Nanobody mutants against ribosomal protein L14E

Target, large-subunit ribosomal protein L14E from Eubacteriales: MKAGQIVRSVAGRDKNIFFVVTAVDGAYAVICDGKSRPVEHKKRKKLIHLSKTNHFVELEKVKTNKEFRKVLHPFNYE

Starting nanobody (VHH): EVQLVESGGGLVQPGGSLTLSCAASGFDFSDLVIAWYRQAPGKKRELVAGINAVGSTRYMDSVKGRFTISRDNAKNSVYLQMNSLRAEDTAVYYCATRYLVTTPRPVESKLLWGQGTLVTVSS

Folding the sequences together gives this model.
Amino acid sequence: MKAGQIVRSVAGRDKNIFFVVTAVDGAYAVICDGKSRPVEHKKRKKLIHLSKTNHFVELEKVKTNKEFRKVLHPFNYE
Amino acid sequence: EVQLVESGGGLVQPGGSLTLSCAASGFDFSDLVIAWYRQAPGKKRELVAGINAVGSTRYMDSVKGRFTISRDNAKNSVYLQMNSLRAEDTAVYYCATRYLVTTPRPVESKLLWGQGTLVTVSS
């Protein structure tokens, strides 16, 4: 799993929500969706609770909550 | 090349049923939201039903309880089962998915549309 990867949570209150991985730190990823996990309150989540997709974004192009929501739009109804 | 291909449209009587199919070619849509839209003559294209990667579904109110969207990721396909069809369901039905436009700025998403399949509900 690497920074920029789009992932889906498989556990907890975030179950079945898609996120962008903004950083990887050991057994954890820092995730953001620009909505429930906005840029100002990103979440550390265990890698075992995340399902990988084959989709990646260029993190240098994705900085704001609006931009995070836009890149995740193909995966979410919102 | 990347495309969505709809099939299964036709002429049916009121109260009848049809199953529409949408097959993706040239890409894997298993993680993407796939939706059915419809457009009747002189009207705007409207969302009918959608399904996400884990099978969670949405329906417009007028079709809820009559239409069922489903997906088979192994076949790269999505289906719309339409029951209890009414004259107002007459339209061209399109499947669609969103994809990211990878331009330098701004980040955008666009809809990829199929060609459409005509459903006519008439006596």

The site comprises a target helix (Lys70, Val71, His73 to Asn76), the terminal Tyr77 and Glu78, and nearby strands and loops, including Arg8, Asn16, Phe18 and much of Thr53 to Lys61. Numbering is sequential along each chain and follows no antibody scheme. All structures and outcomes here are computed, not measured. The starting nanobody, which cannot be placed reliably on the target, is the first working design.

1. L32I alters CDR1, where the contacts of Leu32 are unknown. Predicted binding is reduced. The mutant has no reliable placement either, so contacts cannot explain the result.

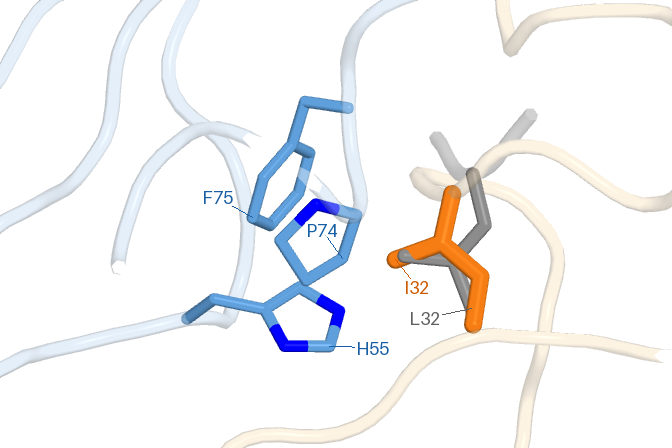
L32I with target His55, Pro74 and Phe75, showing the old side chain in gray, the new in orange and target residues in blue. Dashes in these pictures mark polar contacts in a single prediction; some don't hold up in repeat predictions, and the text doesn't count them.

2. S109G removes a small CDR3 side chain whose partners are likewise unknown. The mutant is predicted to bind worse. Its position on the target remains uncertain, and extra loop flexibility is only a possible cause.

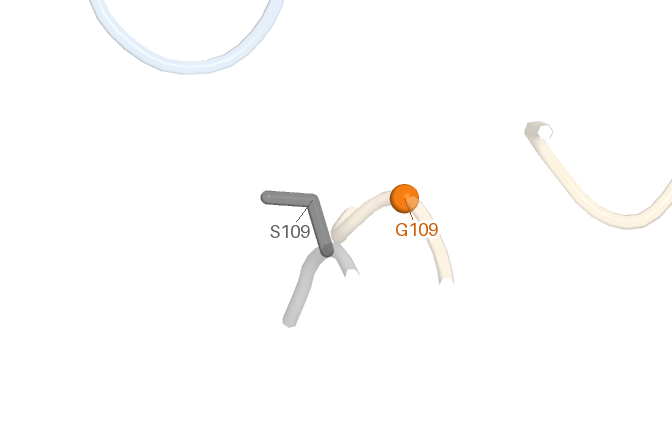
S109G, with the old binder laid onto the new pose and no target residue near enough to draw.

3. P106G replaces a CDR3 proline that has no established contacts. Predicted binding is improved, and the mutant becomes the working design. The nanobody now has a credible placement, with Gly106 just grazing target Lys61. So little contact suggests that the benefit comes from backbone freedom, since glycine allows conformations that proline forbids.

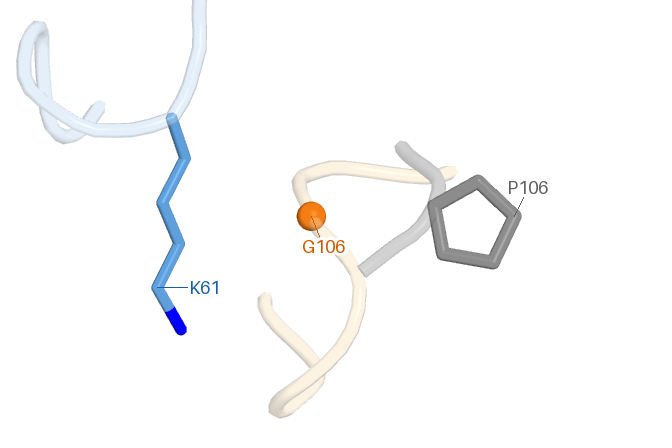
P106G with target Lys61, the old binder laid onto the new pose.

4. L32Y/S109A changes Leu32, which rests on target Pro74 and Phe75, and Ser109, which also meets Pro74. Predicted binding is greatly improved, and both mutations are carried forward. Those contacts persist, and Tyr32 also reaches target His55. Binder Asp31 now packs against and hydrogen-bonds to His55, and the binder's Asn52 backbone bonds to target Tyr77, while CDR3 loses contacts with target Lys61 and Val71. The aromatic ring plausibly bridges helix and strand, but neither mutation can be credited alone.

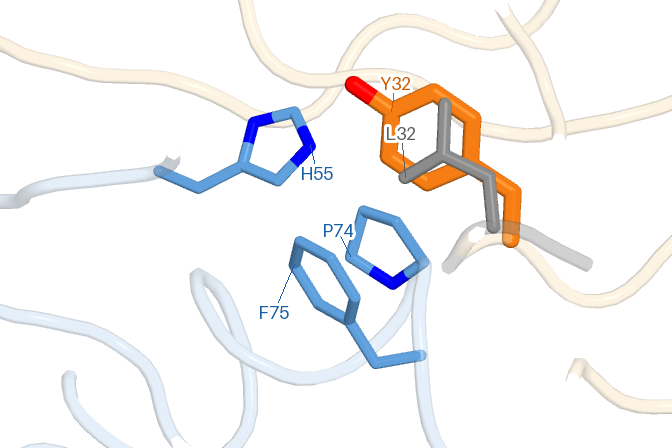
L32Y with target His55, Pro74 and Phe75.

5. G106K puts a long, positive side chain where glycine brushes target Glu58 and Lys61. This mutant is predicted to bind much worse. Lys106 forms no salt bridge with Glu58 and only grazes Lys61. CDR3 regains its contacts with target Lys61 and Val71, but binder Leu100 leaves target His55. The loop probably needs glycine's flexibility, and charge repulsion may add to the cost.

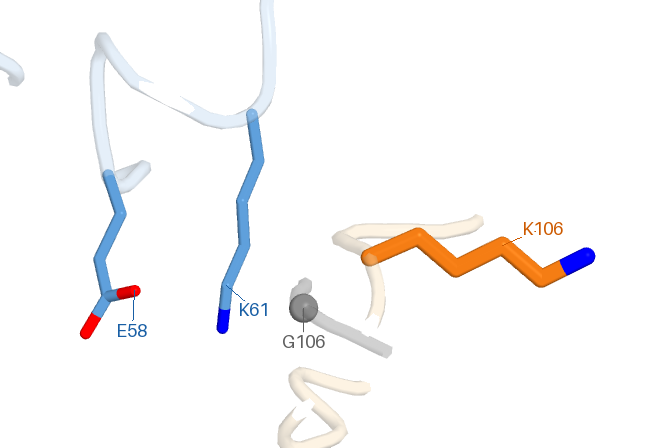
G106K with target Glu58 and Lys61.

6. R58S shortens a CDR2 arginine that lies against target Tyr77 and forms a salt bridge with Glu78. Predicted binding is sharply reduced. Ser58 scarcely reaches Tyr77 and the salt bridge is gone, suggesting that holding the target's tail takes both length and positive charge.

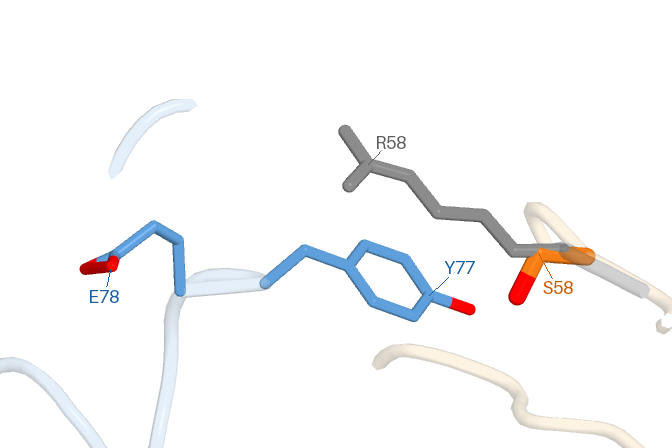
R58S with target Tyr77 and Glu78.

7. V33Q/R105E alters two loops. In CDR1, Val33 shares a backbone hydrogen bond with target Pro74 and packs against Phe75, Asn76 and Tyr77; in CDR3, Arg105 skims target Lys61. The pair is predicted to bind far worse. No reliable placement remains. A polar glutamine may fit valine's niche poorly, though the charge reversal could also contribute.

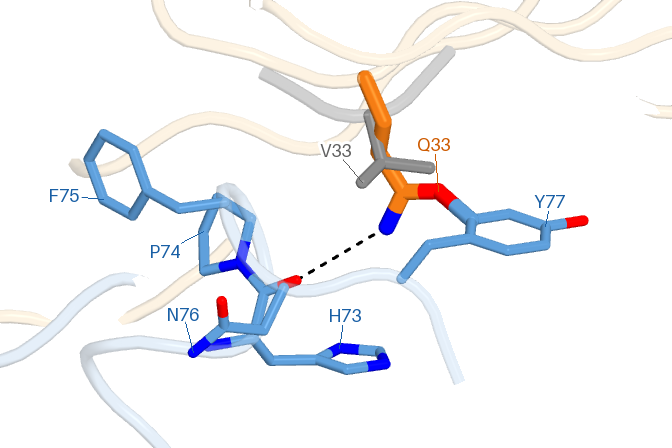
V33Q with target His73 through Tyr77.

8. S56G/R98Y changes CDR2 Ser56, whose backbone bonds to target Tyr77, and CDR3 Arg98, which hydrogen-bonds to target His73 and lies on His73 and Pro74. Predicted binding is greatly reduced. The complex becomes too uncertain to assign contacts. A rigid tyrosine may fail to follow arginine's path along the helix, but its effect cannot be separated from the glycine's.

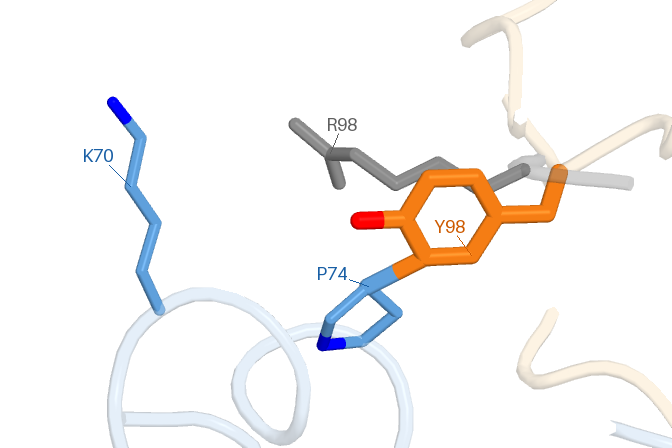
R98Y with target Lys70 and Pro74, the old binder laid onto the new pose.

9. V107N places an amide in CDR3 where valine sits against target Val57. The mutant is predicted to bind worse. Asn107 keeps that contact and adds a hydrogen bond to the backbone of target Glu58. The bond probably does not repay the cost of taking a polar group out of water and setting it against a hydrophobic neighbor.

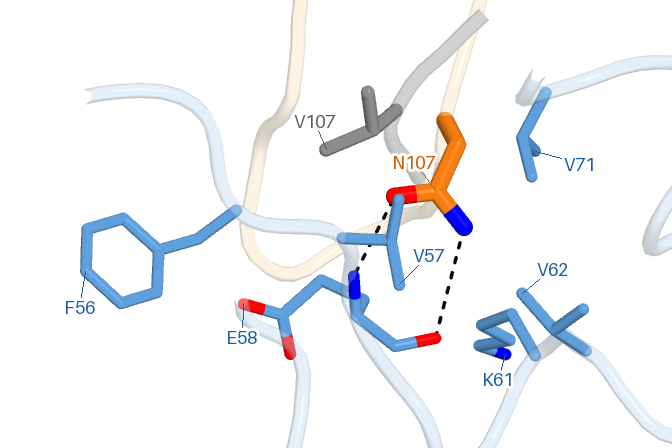
V107N with target Phe56, Val57, Glu58, Lys61, Val62 and Val71.

10. G50T/R58H changes two CDR2 residues: Gly50, whose backbone bonds to target Tyr77, and Arg58, which engages both Tyr77 and Glu78. Predicted binding is reduced. Thr50 packs against Tyr77, but His58 has no lasting contact, and binder positions 50 to 52 lose their backbone bonds to Tyr77. As with R58S, the missing salt bridge is a likely cause, though threonine may share responsibility.

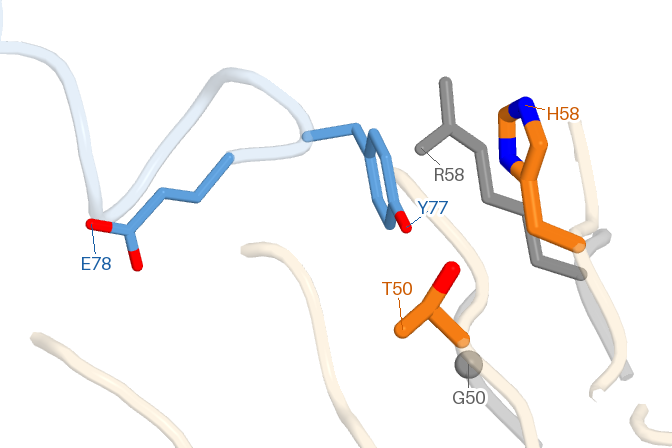
G50T/R58H with target Tyr77 and Glu78.

11. D31I replaces a CDR1 aspartate that touches target Thr53, His55 and Phe75 and hydrogen-bonds to His55. The result is predicted to bind much worse. The nanobody no longer has a dependable placement. A branched hydrocarbon cannot accept a hydrogen bond, and this edge of the site may prefer a small polar group.

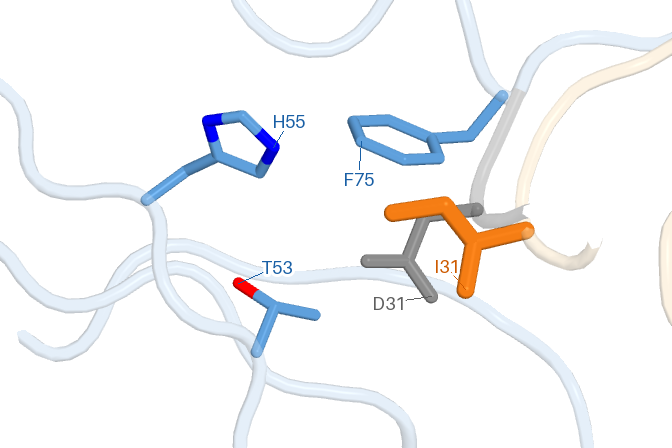
D31I with target Thr53, His55 and Phe75.

12. G106T adds a short, branched side chain to the CDR3 glycine that lightly touches target Glu58 and Lys61. Predicted binding is strongly reduced. Thr106 retains only a glancing contact with Lys61. Proline, lysine and threonine all trail glycine despite their different chemistry, which points to a backbone requirement.

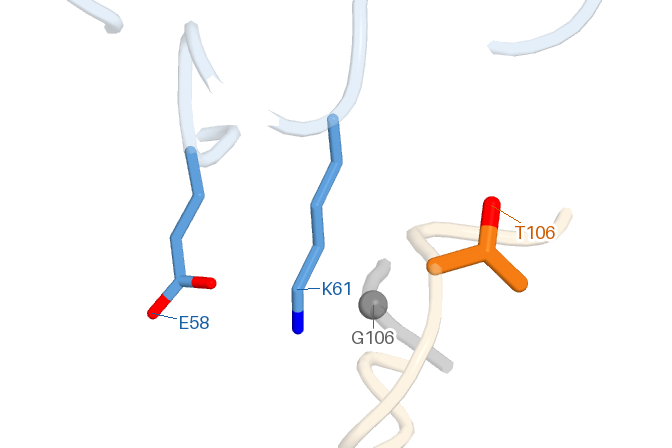
G106T with target Glu58 and Lys61.

13. L111R introduces a positive charge at a CDR3 leucine with no consistent target contact. This mutant is predicted to bind better and becomes the working design. Arg111 only brushes target Glu78, but binder Val33, Arg58 and framework Leu47 now pack around that glutamate. Hydrogen bonds are lost from binder Asp31 to target His55 and from binder Gly50 and Ile51 to target Tyr77. The added charge may draw the acidic tail against the nanobody.

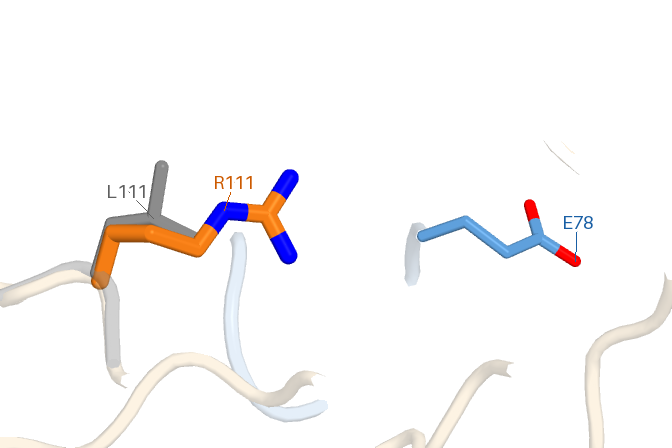
L111R with target Glu78.

14. R111N exchanges the arginine at the fringe of target Glu78 for a shorter, neutral amide. Predicted binding is greatly reduced. Asn111 has no stable partner, and binder Val33, Leu47 and Arg58 stop packing against Glu78, although hydrogen bonds to target His55 and Tyr77 form. Neither leucine nor asparagine sustains that packing, which supports a role for arginine's charge and reach.

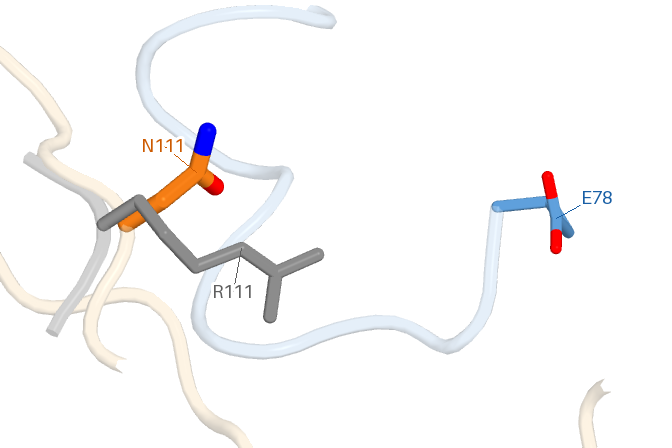
R111N with target Glu78.

15. V107T swaps a methyl for a hydroxyl on the valine that contacts target Val57. The mutant is predicted to bind far worse. Thr107 still meets Val57 and bonds to the backbone of target Phe56. Hydrogen bonds to target His55 and Tyr77 return, but the packing around Glu78 is lost. As with asparagine, a new polar bond seems a poor trade for a fully hydrophobic contact.

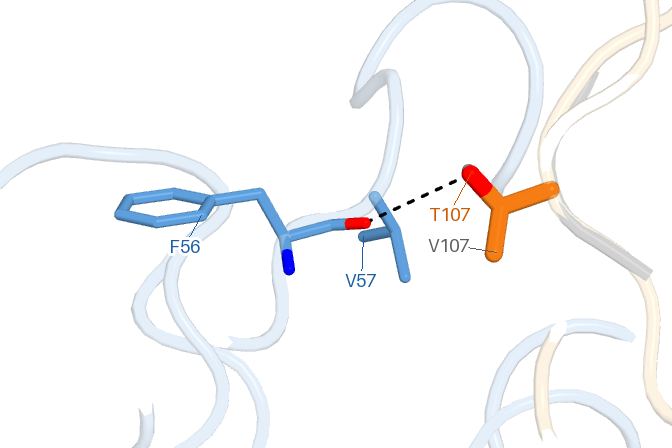
V107T with target Phe56 and Val57.

16. V33M lengthens the CDR1 valine, which bonds to the backbone of target Pro74 and now touches Phe75 through Glu78. Predicted binding is sharply reduced. Met33 keeps the backbone bond and the contacts with Tyr77 and Glu78, but loses Phe75 and Asn76. A compact, branched side chain appears to fit the end of the helix more closely.

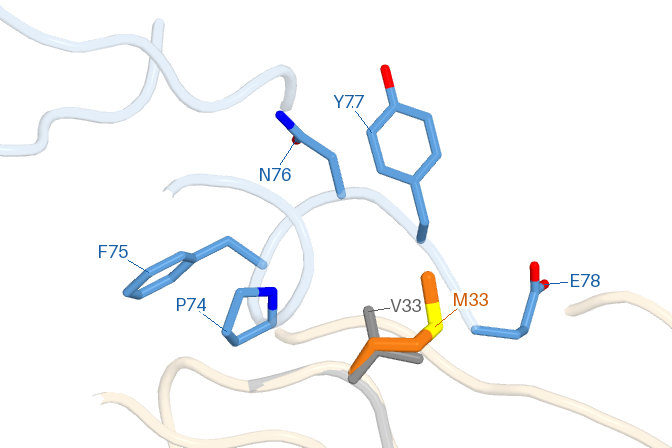
V33M with target Pro74 through Glu78.

17. V54Y enlarges a CDR2 valine lying against target Arg8 and Asn16. It is predicted to bind much worse. Tyr54 keeps only Asn16, binder Ala53 leaves target Phe18, and binder Val33 and Leu47 leave target Glu78. The CDR2 backbone gains bonds to target Tyr77, suggesting that the bulky ring shifts how the loop sits.

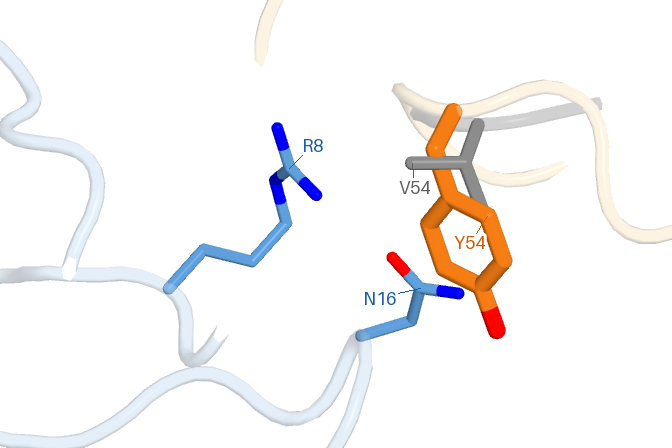
V54Y with target Arg8 and Asn16.

18. Y99S removes a CDR3 ring at a position that hardly touches target Pro74. Predicted binding is strongly reduced. Ser99 makes the same faint contact, so the local picture offers no explanation. Elsewhere, CDR2 gains contacts with target Tyr77, while packing against target Phe18 and Glu78 diminishes. Tyr99 may support the nanobody's own loops.

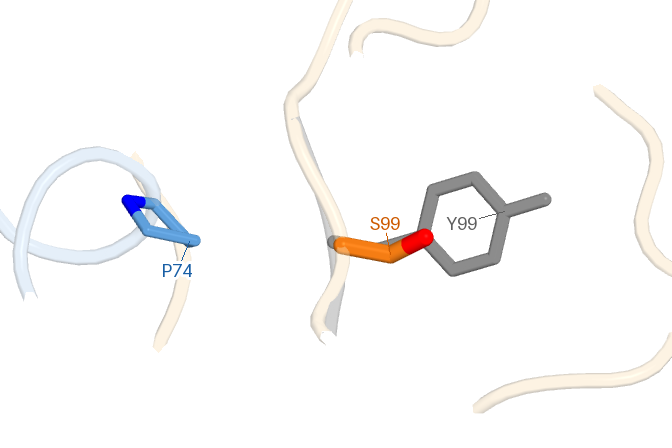
Y99S with target Pro74.

19. Y32K/V33T changes neighbors in CDR1: Tyr32 covers target His55, Pro74 and Phe75, and Val33 runs along target Pro74 to Glu78. The double mutant is predicted to bind far worse. It cannot be placed with confidence. Added charge and polarity probably suit this largely hydrophobic patch poorly, though the separate effects are unknown.

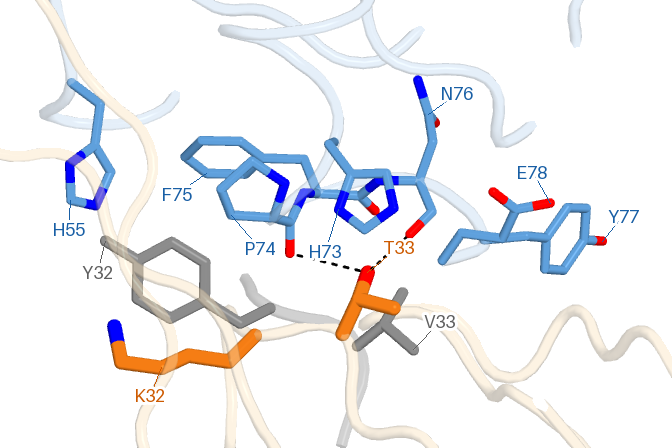
Y32K/V33T with target His55 and His73 through Glu78.

The best design overall is mutant 13, which carries L32Y/P106G/S109A/L111R. It is predicted to bind far better than the start, and its modelled interface is moderately confident.

Final sequence: EVQLVESGGGLVQPGGSLTLSCAASGFDFSDYVIAWYRQAPGKKRELVAGINAVGSTRYMDSVKGRFTISRDNAKNSVYLQMNSLRAEDTAVYYCATRYLVTTPRGVEAKRLWGQGTLVTVSS

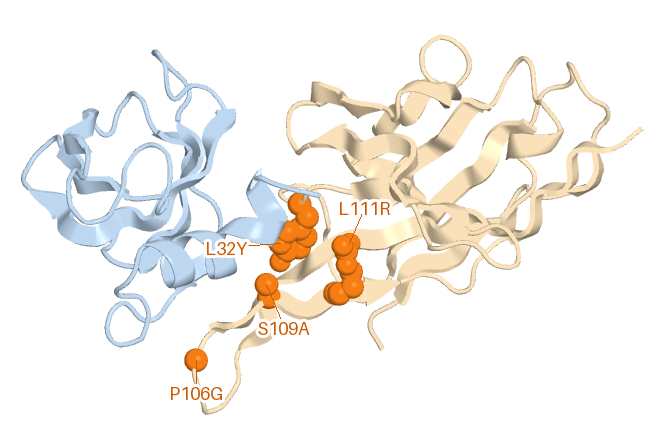
The whole final complex, with the target pale blue, the binder pale orange and side chains that differ from the start as orange spheres.

The predictions favor a binder that covers target His55, Pro74 and Phe75 with close, mostly hydrophobic packing. On the nanobody, this means a small polar Asp31, an aromatic Tyr32 and a compact Val33 whose backbone bonds to the helix. Hydrophobic Leu100 and small Ala109 complete the patch, while Arg98 hydrogen-bonds to target His73. Long, positive side chains at binder positions 58 and 111 suit target Glu78, and packing around that residue tends to fare better than extra hydrogen bonds to target Tyr77. At the edges, the predictions favor valine at binder positions 54 and 107, glycine at 106 and tyrosine at 99, the last two probably for loop shape.

The binder changes they disfavor are a side chain at 106, polar groups at 107, extra bulk at 33 or 54, a hydrophobic replacement at 31, and the loss of arginine at 58 or 111.